The target is a Nostoc protein annotated as Tetratricopeptide, possibly one domain of it: MFLQGHEDWVNSVAFSPDGQRIVSGSNDKTVRLWDVNGQPIGQPFVGHEDWVRSVAFSPDSQRIVSGSDDETIRIWDATTGDCLRVISYKFCAGLNITGVTGLTSAQRIALKLMGAIDNS

The starting design is a 77-residue minibinder: SSEESESADEFTLRLTGVSAEDVEAILQVQSGVSFVESSDDGDNVEAVYILTVDDSSYEISVYEKDGEVYLSILKLN

Predicted starting complex, target first:
Amino acid sequence: MFLQGHEDWVNSVAFSPDGQRIVSGSNDKTVRLWDVNGQPIGQPFVGHEDWVRSVAFSPDSQRIVSGSDDETIRIWDATTGDCLRVISYKFCAGLNITGVTGLTSAQRIALKLMGAIDNS
Amino acid sequence: SSEESESADEFTLRLTGVSAEDVEAILQVQSGVSFVESSDDGDNVEAVYILTVDDSSYEISVYEKDGEVYLSILKLN
Repeated sequence: MFLQGHEDWVNSVAFSPDGQRIVSGSNDKTVRLWDVNGQPIGQPFVGHEDWVRSVAFSPDSQRIVSGSDDETIRIWDATTGDCLRVISYKFCAGLNITGVTGLTSAQRIALKLMGAIDNS
Repeated sequence: SSEESESADEFTLRLTGVSAEDVEAILQVQSGVSFVESSDDGDNVEAVYILTVDDSSYEISVYEKDGEVYLSILKLN
């Protein structure tokens, strides 16, 4: 399937859990919706200030989430395309735990989810 | 801020300044994440995910308890 409309590389594509729609994220800094035939739905979701690396639908298919090199996560209304929330989720930015001992695997995952660097 | 609870390969954070939806969004953008289930009985909201990183799998729960948001991570294998 070819999703025409993005002006740069597409980094992430996902189906909605209800199987009715496709979401994409691109180096053109936009998130876009498509029907299952690859036809665009509505206007691009604009707001990210850098490459969109990852997109997904919420489990109920009503929200779209996107992660970007602009260091934010955005939550979008999947019907209207409105940006509902901007999350600067890197609470542990600047923390490097590479090679640190005494942390369990679960602790490392928690810190990495909050923005810590772990190149182990 | 956070609050730790300790058991074998389990870790729980109490998170302030974020909603459960925010924490779920952080999970939903992760490579290797899958939604398992959620429940909402009014005051007890819980969403469960599996995260796979480097052949290890983790069960991750996002829940609210007494108005606070928690992130619980359990290593499965």

The site has two parts. Target strands and loops, including R63, V65, I73, I75, R85 and F91, meet the binder's helix and a neighbouring loop. A target helix carrying S105, A106, I109, A110 and L113 lies largely against the binder's sheet.

All structures and outcomes here are model predictions, untested by experiment. Mutations always refer to the binder, and each variant is built on and compared with the incumbent, the best design so far.

## Variant 1

Problem: What do V53I and Y58K do to the starting design?

Solution: The variant ranks worse, and the model cannot place it reliably. Binder Y58 rests against target S105 and I109, while V53 only grazes I109. Lysine may cover that helix less well than an aromatic ring, though either mutation could be responsible.

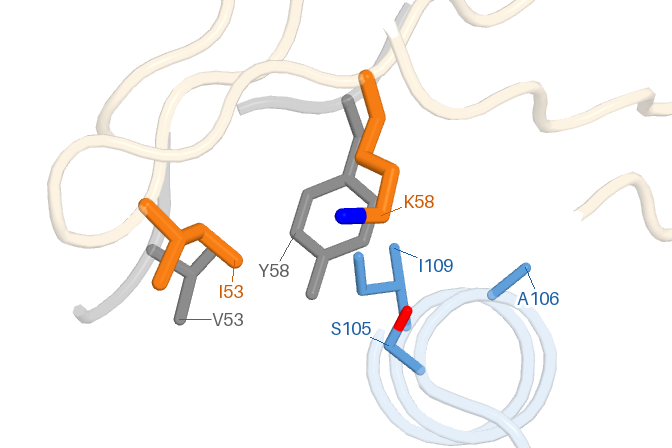
Y58K and V53I near target S105, A106 and I109, with old side chains gray, new ones orange and target residues blue. These views use one predicted model apiece and draw its polar contacts as dashes; only those that persist from model to model count as bonds in the text.

## Variant 2

Problem: How does the design fare with D22F and V29S?

Solution: It is predicted to bind far worse, with no dependable docking. Phenylalanine cannot keep D22's salt bridge to target R85. Serine probably offers target V65 and I73 a poorer nonpolar partner than V29 does.

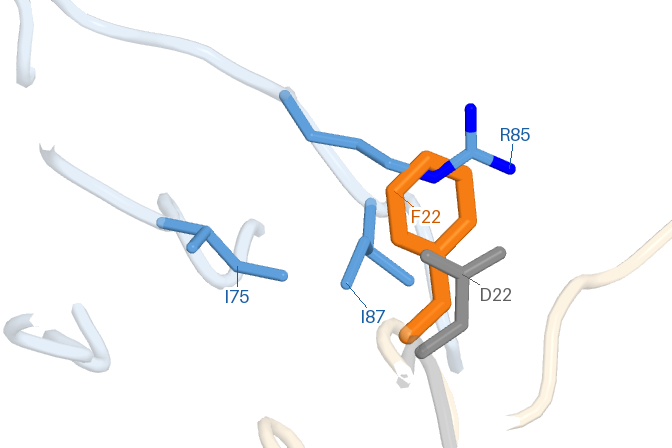
D22F, laid onto the incumbent's pose, beside target I75, R85 and I87.

## Variant 3

Problem: What follows from D9E with F35G?

Solution: By the model, binding becomes less likely, and the pose is uncertain. Binder D9 only brushes target T104 and A106, whereas F35 leans on target P59. Glycine removes that ring and may loosen its own strand, but the longer acid could also contribute.

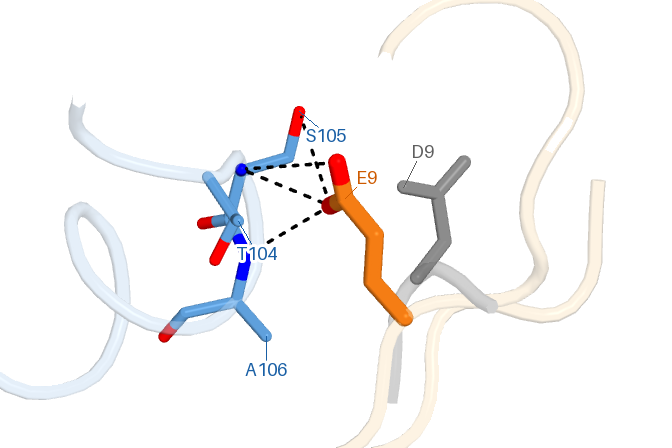
D9E beside target T104, S105 and A106.

## Variant 4

Problem: What is the effect of E21Y and A25W?

Solution: The pair ranks far worse and leaves no trustworthy pose. Tyrosine lacks the charge that pairs binder E21 with target R63. A25 fits against target V65 and I75, where tryptophan probably finds too little room.

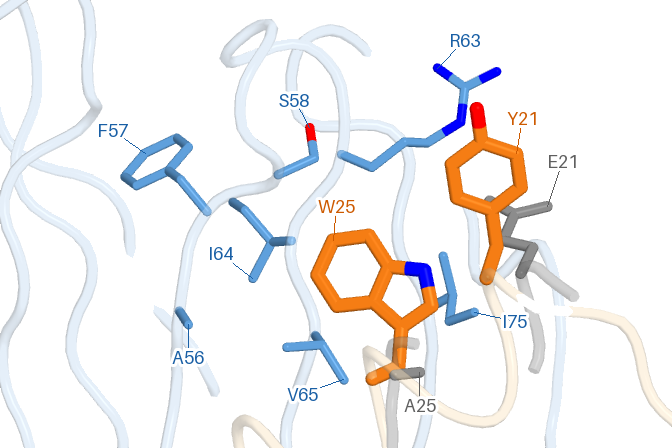
A25W and E21Y near target R63, V65 and I75.

## Variant 5

Problem: How do L27V and V29Y compare with the incumbent?

Solution: A far weaker binder is expected, and its placement is unresolved. Valine shortens the side chain that reaches target L113. Tyrosine may crowd the spot where V29 touches target V65, S66 and I73 and hydrogen-bonds through backbone to S54.

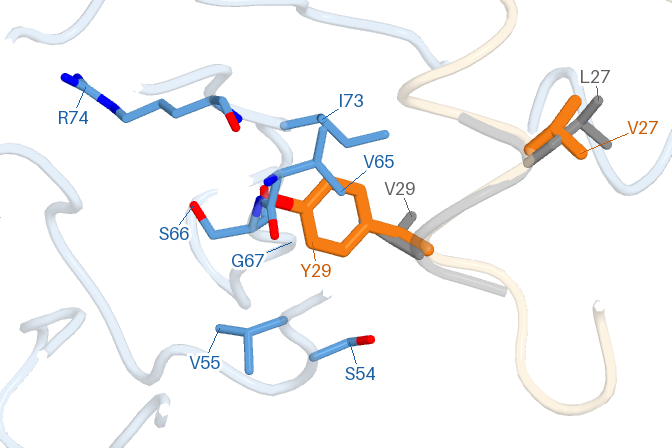
V29Y and L27V, laid onto the incumbent's pose, with target S54, V65, S66 and I73.

## Variant 6

Problem: What happens with Q28S and L51V?

Solution: The variant ranks far worse, without a reliable pose. Binder Q28 merely skims target A56, S58, P59 and V65, and L51 skims target I109. Such light contacts do not explain so large a drop.

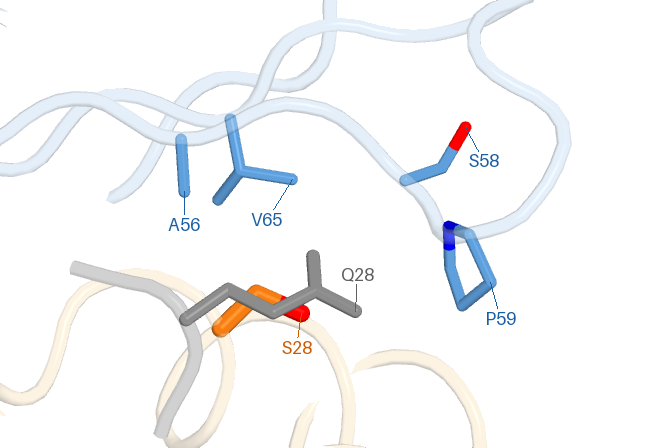
Q28S beside target A56, S58, P59 and V65.

## Variant 7

Problem: Where do D9K and L27E leave the design?

Solution: The model finds it far less likely to bind and settles on no pose. Lysine reverses a charge near target T104. Glutamate puts a charge where binder L27 meets target L113, plausibly a costly partner for a hydrocarbon side chain.

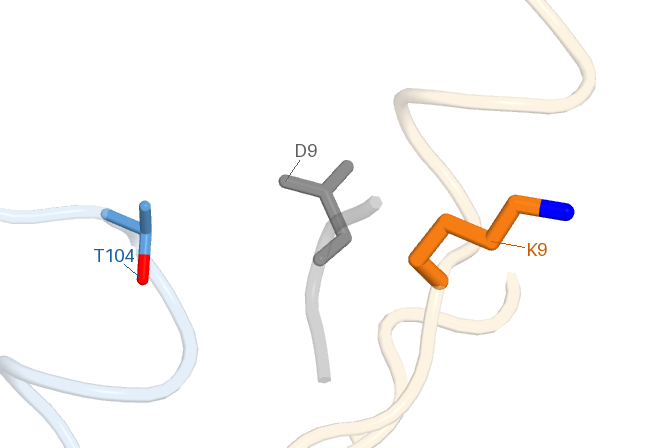
D9K, laid onto the incumbent's pose, near target T104.

## Variant 8

Problem: What comes of L13N and L27Q?

Solution: Predicted binding is far worse, and the docking is uncertain. Binder L13 and L27 cover target A110 and L113, and both become polar amides. The target helix seems to prefer nonpolar partners, although neither mutation is tested alone.

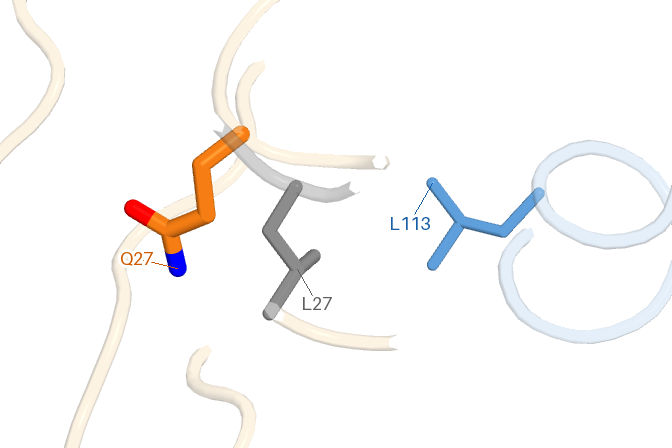
L27Q, laid onto the incumbent's pose, beside target L113.

## Variant 9

Problem: What do F11Y and V18A change?

Solution: The variant ranks about the same, so the starting design remains the incumbent. Tyrosine keeps F11's contacts with target A106, Q107 and A110. Alanine loses V18's hold on target F91, suggesting that this contact contributes little.

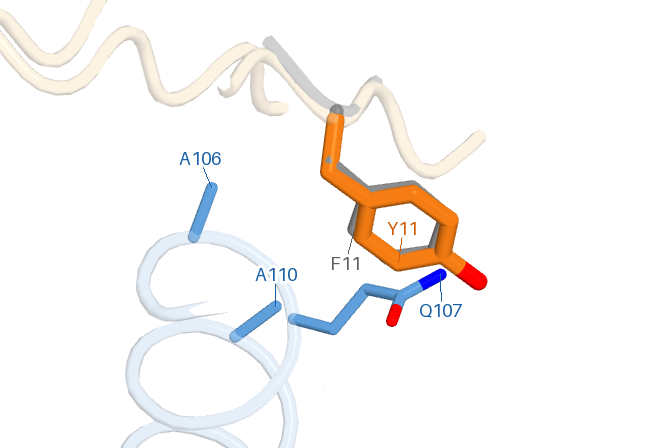
F11Y against target A106, Q107 and A110.

## Variant 10

Problem: How does the design respond to V18Y and I73V?

Solution: It is predicted to bind better and becomes the incumbent, carrying both mutations forward. Binder V18 touches only target F91, but tyrosine also reaches I87 and M114 and hydrogen-bonds to the S88 backbone. Binder V73 keeps isoleucine's contacts with target A106, I109 and A110, while binder I26 and L71 now meet target M114. The ring's reach is a plausible cause, though the smaller valine may help the surfaces settle together.

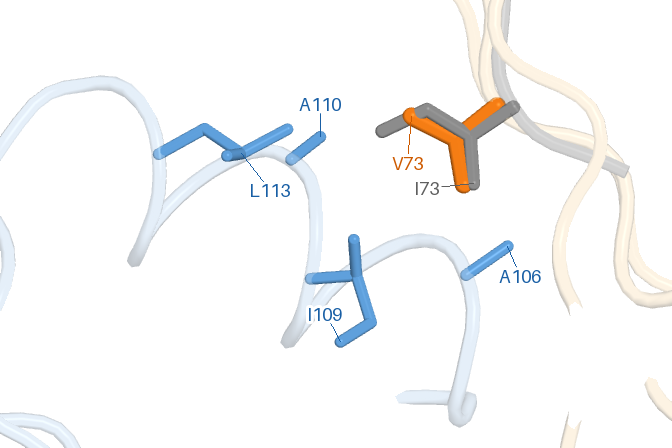
I73V facing target A106, I109, A110 and L113.

## Variant 11

Problem: What results from E4V and V29I?

Solution: This variant ranks worse. Binder position 4 has no lasting target contact either way. I29 retains valine's backbone hydrogen bond to target S54 and its contacts with V65, S66 and I73. The extra carbon may fit less well, but the contacts show no cause.

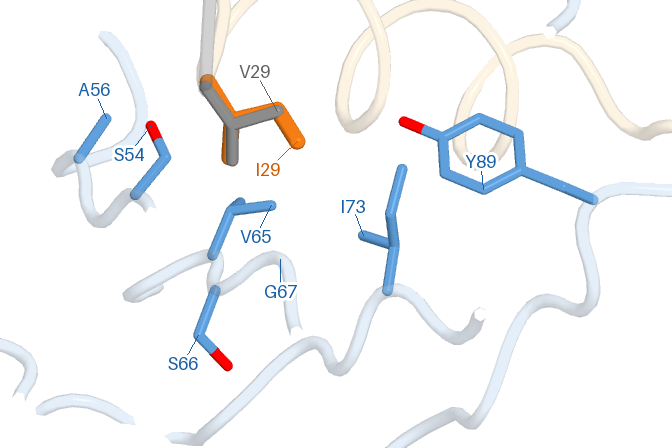
V29I among target S54, V65, S66 and I73.

## Variant 12

Problem: How do F11Y and Y49L fare together?

Solution: They are expected to make a weaker binder. Y11 again keeps target A106, Q107 and A110, while L49 gives up a faint touch on target P59. Binder I60 gains target L113, but binder D9 loses its contacts with target T104 and A106 and a hydrogen bond to the S105 backbone. F11Y is tolerated in variant 9, which tentatively points to Y49L, though the background differs.

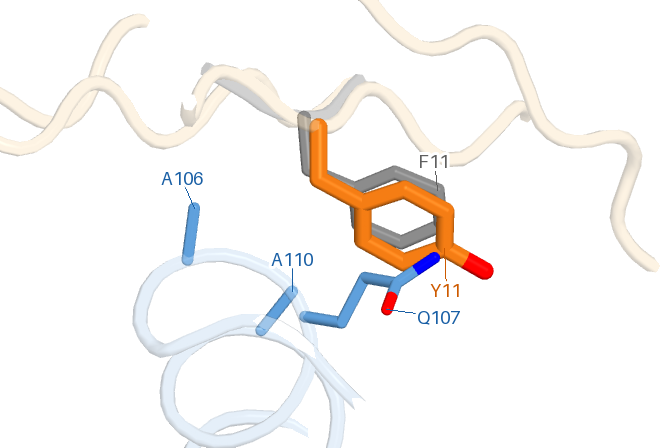
F11Y beside target A106, Q107 and A110.

## Variant 13

Problem: What is the outcome of D9F with L13I?

Solution: The model rates binding as less likely. In the incumbent, binder D9 hydrogen-bonds to target T104 and the backbone of S105 and A106, as acids often do at the start of a helix. Phenylalanine cannot, and only grazes A106. Binder I13 loses leucine's contact with target A110 and just brushes F91. Binder L71 picks up A110, while K75 no longer rests on target S105.

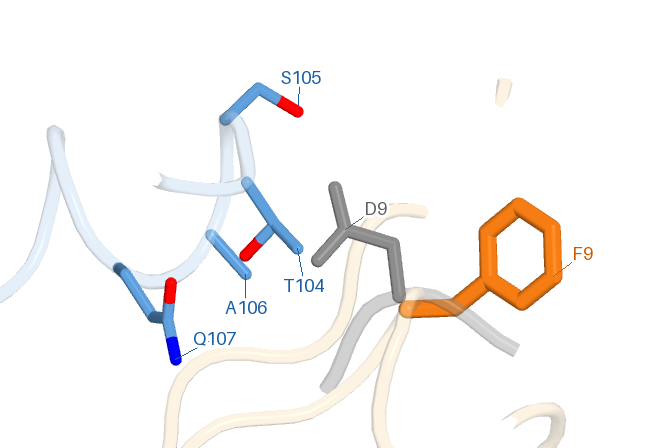
D9F near target T104, S105, A106 and Q107.

## Variant 14

Problem: What do D9N and S19D bring?

Solution: The design ranks worse. Despite its similar shape, asparagine loses D9's hydrogen bonds and only skims target A106, suggesting that the charge matters. Binder K75 again stops resting on target S105. Binder 19, previously free, forms a salt bridge with target R85, and binder Y58 gains a hydrogen bond to target S105, but these evidently do not compensate.

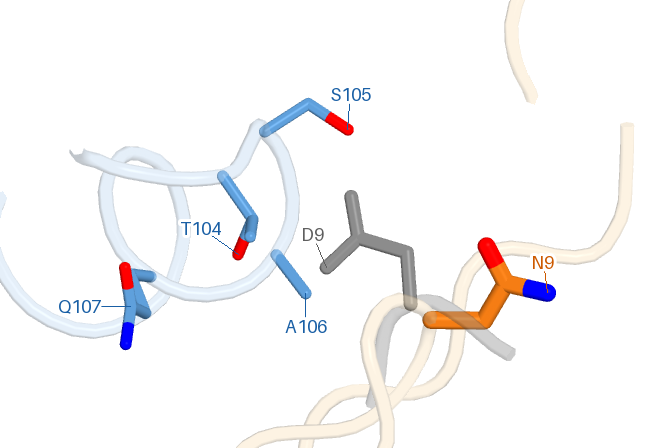
D9N near target T104, S105, A106 and Q107.

## Variant 15

Problem: How do E21M and D22E affect the design?

Solution: It is predicted to bind worse. Binder M21 still touches target I75 but loses the salt bridge to R63. Binder E22 preserves aspartate's salt bridge to target R85 and its contact with I87. The missing charge at 21 is the likelier cause.

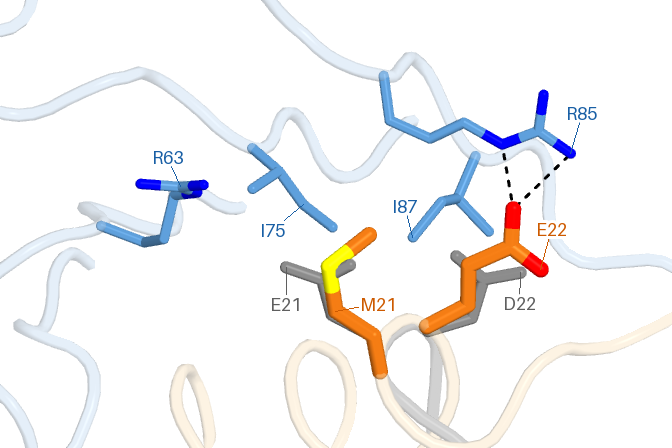
D22E and E21M with target R63, I75, R85 and I87.

## Variant 16

Problem: What follows from L15I and V29F?

Solution: The variant ranks far worse and cannot be placed with confidence. Binder L15 lies against target F91 and M114, a fit that isoleucine's different branching may disturb. Phenylalanine, like tyrosine earlier, probably overfills V29's place against target V65, S66 and I73.

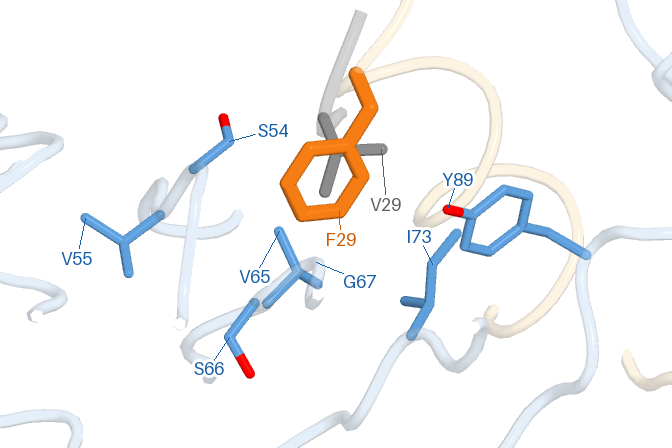
V29F among target S54, V65, S66 and I73.

## Variant 17

Problem: What is the effect of T16P and Q28L?

Solution: A far stronger binder is expected, and both mutations pass into the new incumbent. Binder T16 has no lasting contact, whereas proline meets target F91 and may stiffen its loop. Binder Q28 touches target S58, and leucine adds the nonpolar P59 and V65. Binder Y18 gains a hydrogen bond to the target Y89 backbone. Binder I26 loses Y89, and D22 keeps its salt bridge to target R85 but no longer nestles against it. Added nonpolar coverage probably helps, though credit cannot be divided between the mutations.

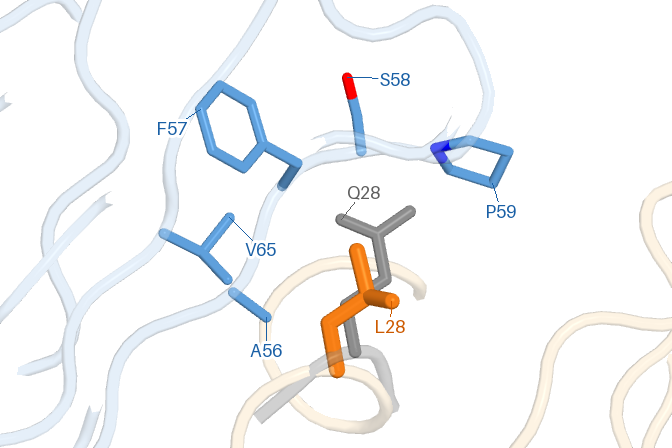
Q28L beside target A56, S58, P59 and V65.

## Variant 18

Problem: How does the design fare with Y58L and L71W?

Solution: It ranks far worse, so the incumbent stands. Binder L58 touches target A106 in place of tyrosine's S105 and I109. Binder W71 extends leucine's contact with target M114 to A110 and L113. Meanwhile, binder D9 loses its contact with target A106 and its hydrogen bonds to the S105 and A106 backbone. The changed bulk may shift the target helix against the sheet.

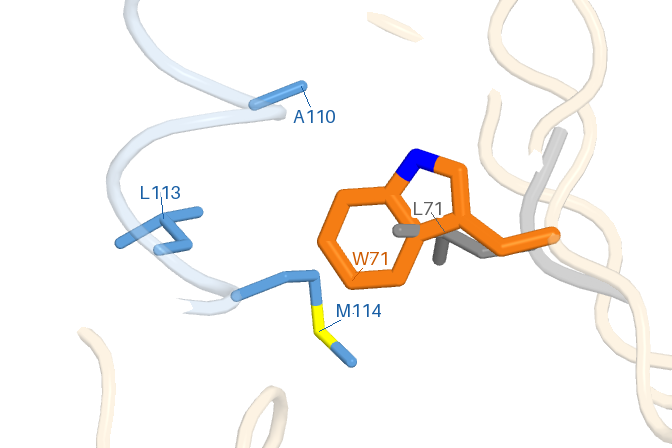
L71W facing target A110, L113 and M114.

## What the target wants

The best design is variant 17, which carries T16P, V18Y, Q28L and I73V and ranks far better than the start: SSEESESADEFTLRLPGYSAEDVEAILLVQSGVSFVESSDDGDNVEAVYILTVDDSSYEISVYEKDGEVYLSVLKLN

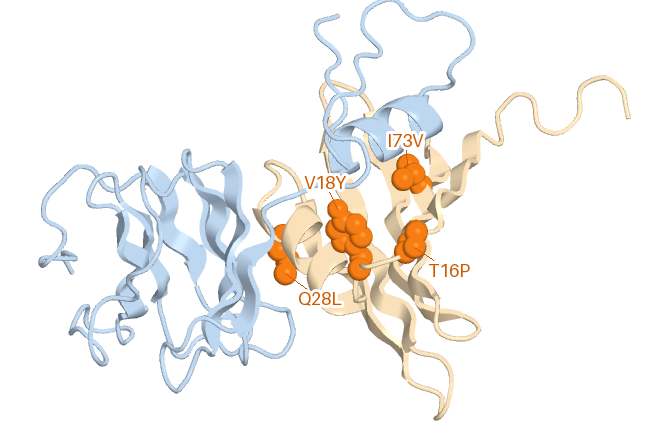
The final complex, with the target pale blue, the binder pale orange and side chains that differ from the start as orange spheres.

Since mutations come in pairs, single-position preferences are inferences. On the binder's helix, the predictions favor acids at 21 and 22, facing target R63 and R85, and leucine at 28, facing target P59 and V65. They favor compact A25 and V29 against the target's nonpolar strands, with I26 and L27 covering target M114 and L113. In the nearby loop, L15, P16 and Y18 gather around target F91.

On the binder's sheet, they favor aspartate at 9 to cap the target helix, aromatic rings at 11 and 58, and medium-sized nonpolar residues at 13, 71 and 73 along that helix. F35 covers target P59.

The predictions argue against aromatic bulk at binder 25 or 29, polar residues at 13 or 27, and removing the acids at 9, 21 or 22. They also discourage adding contacts at the expense of D9's hydrogen bonds, since every variant seen to lose any of them ranks lower.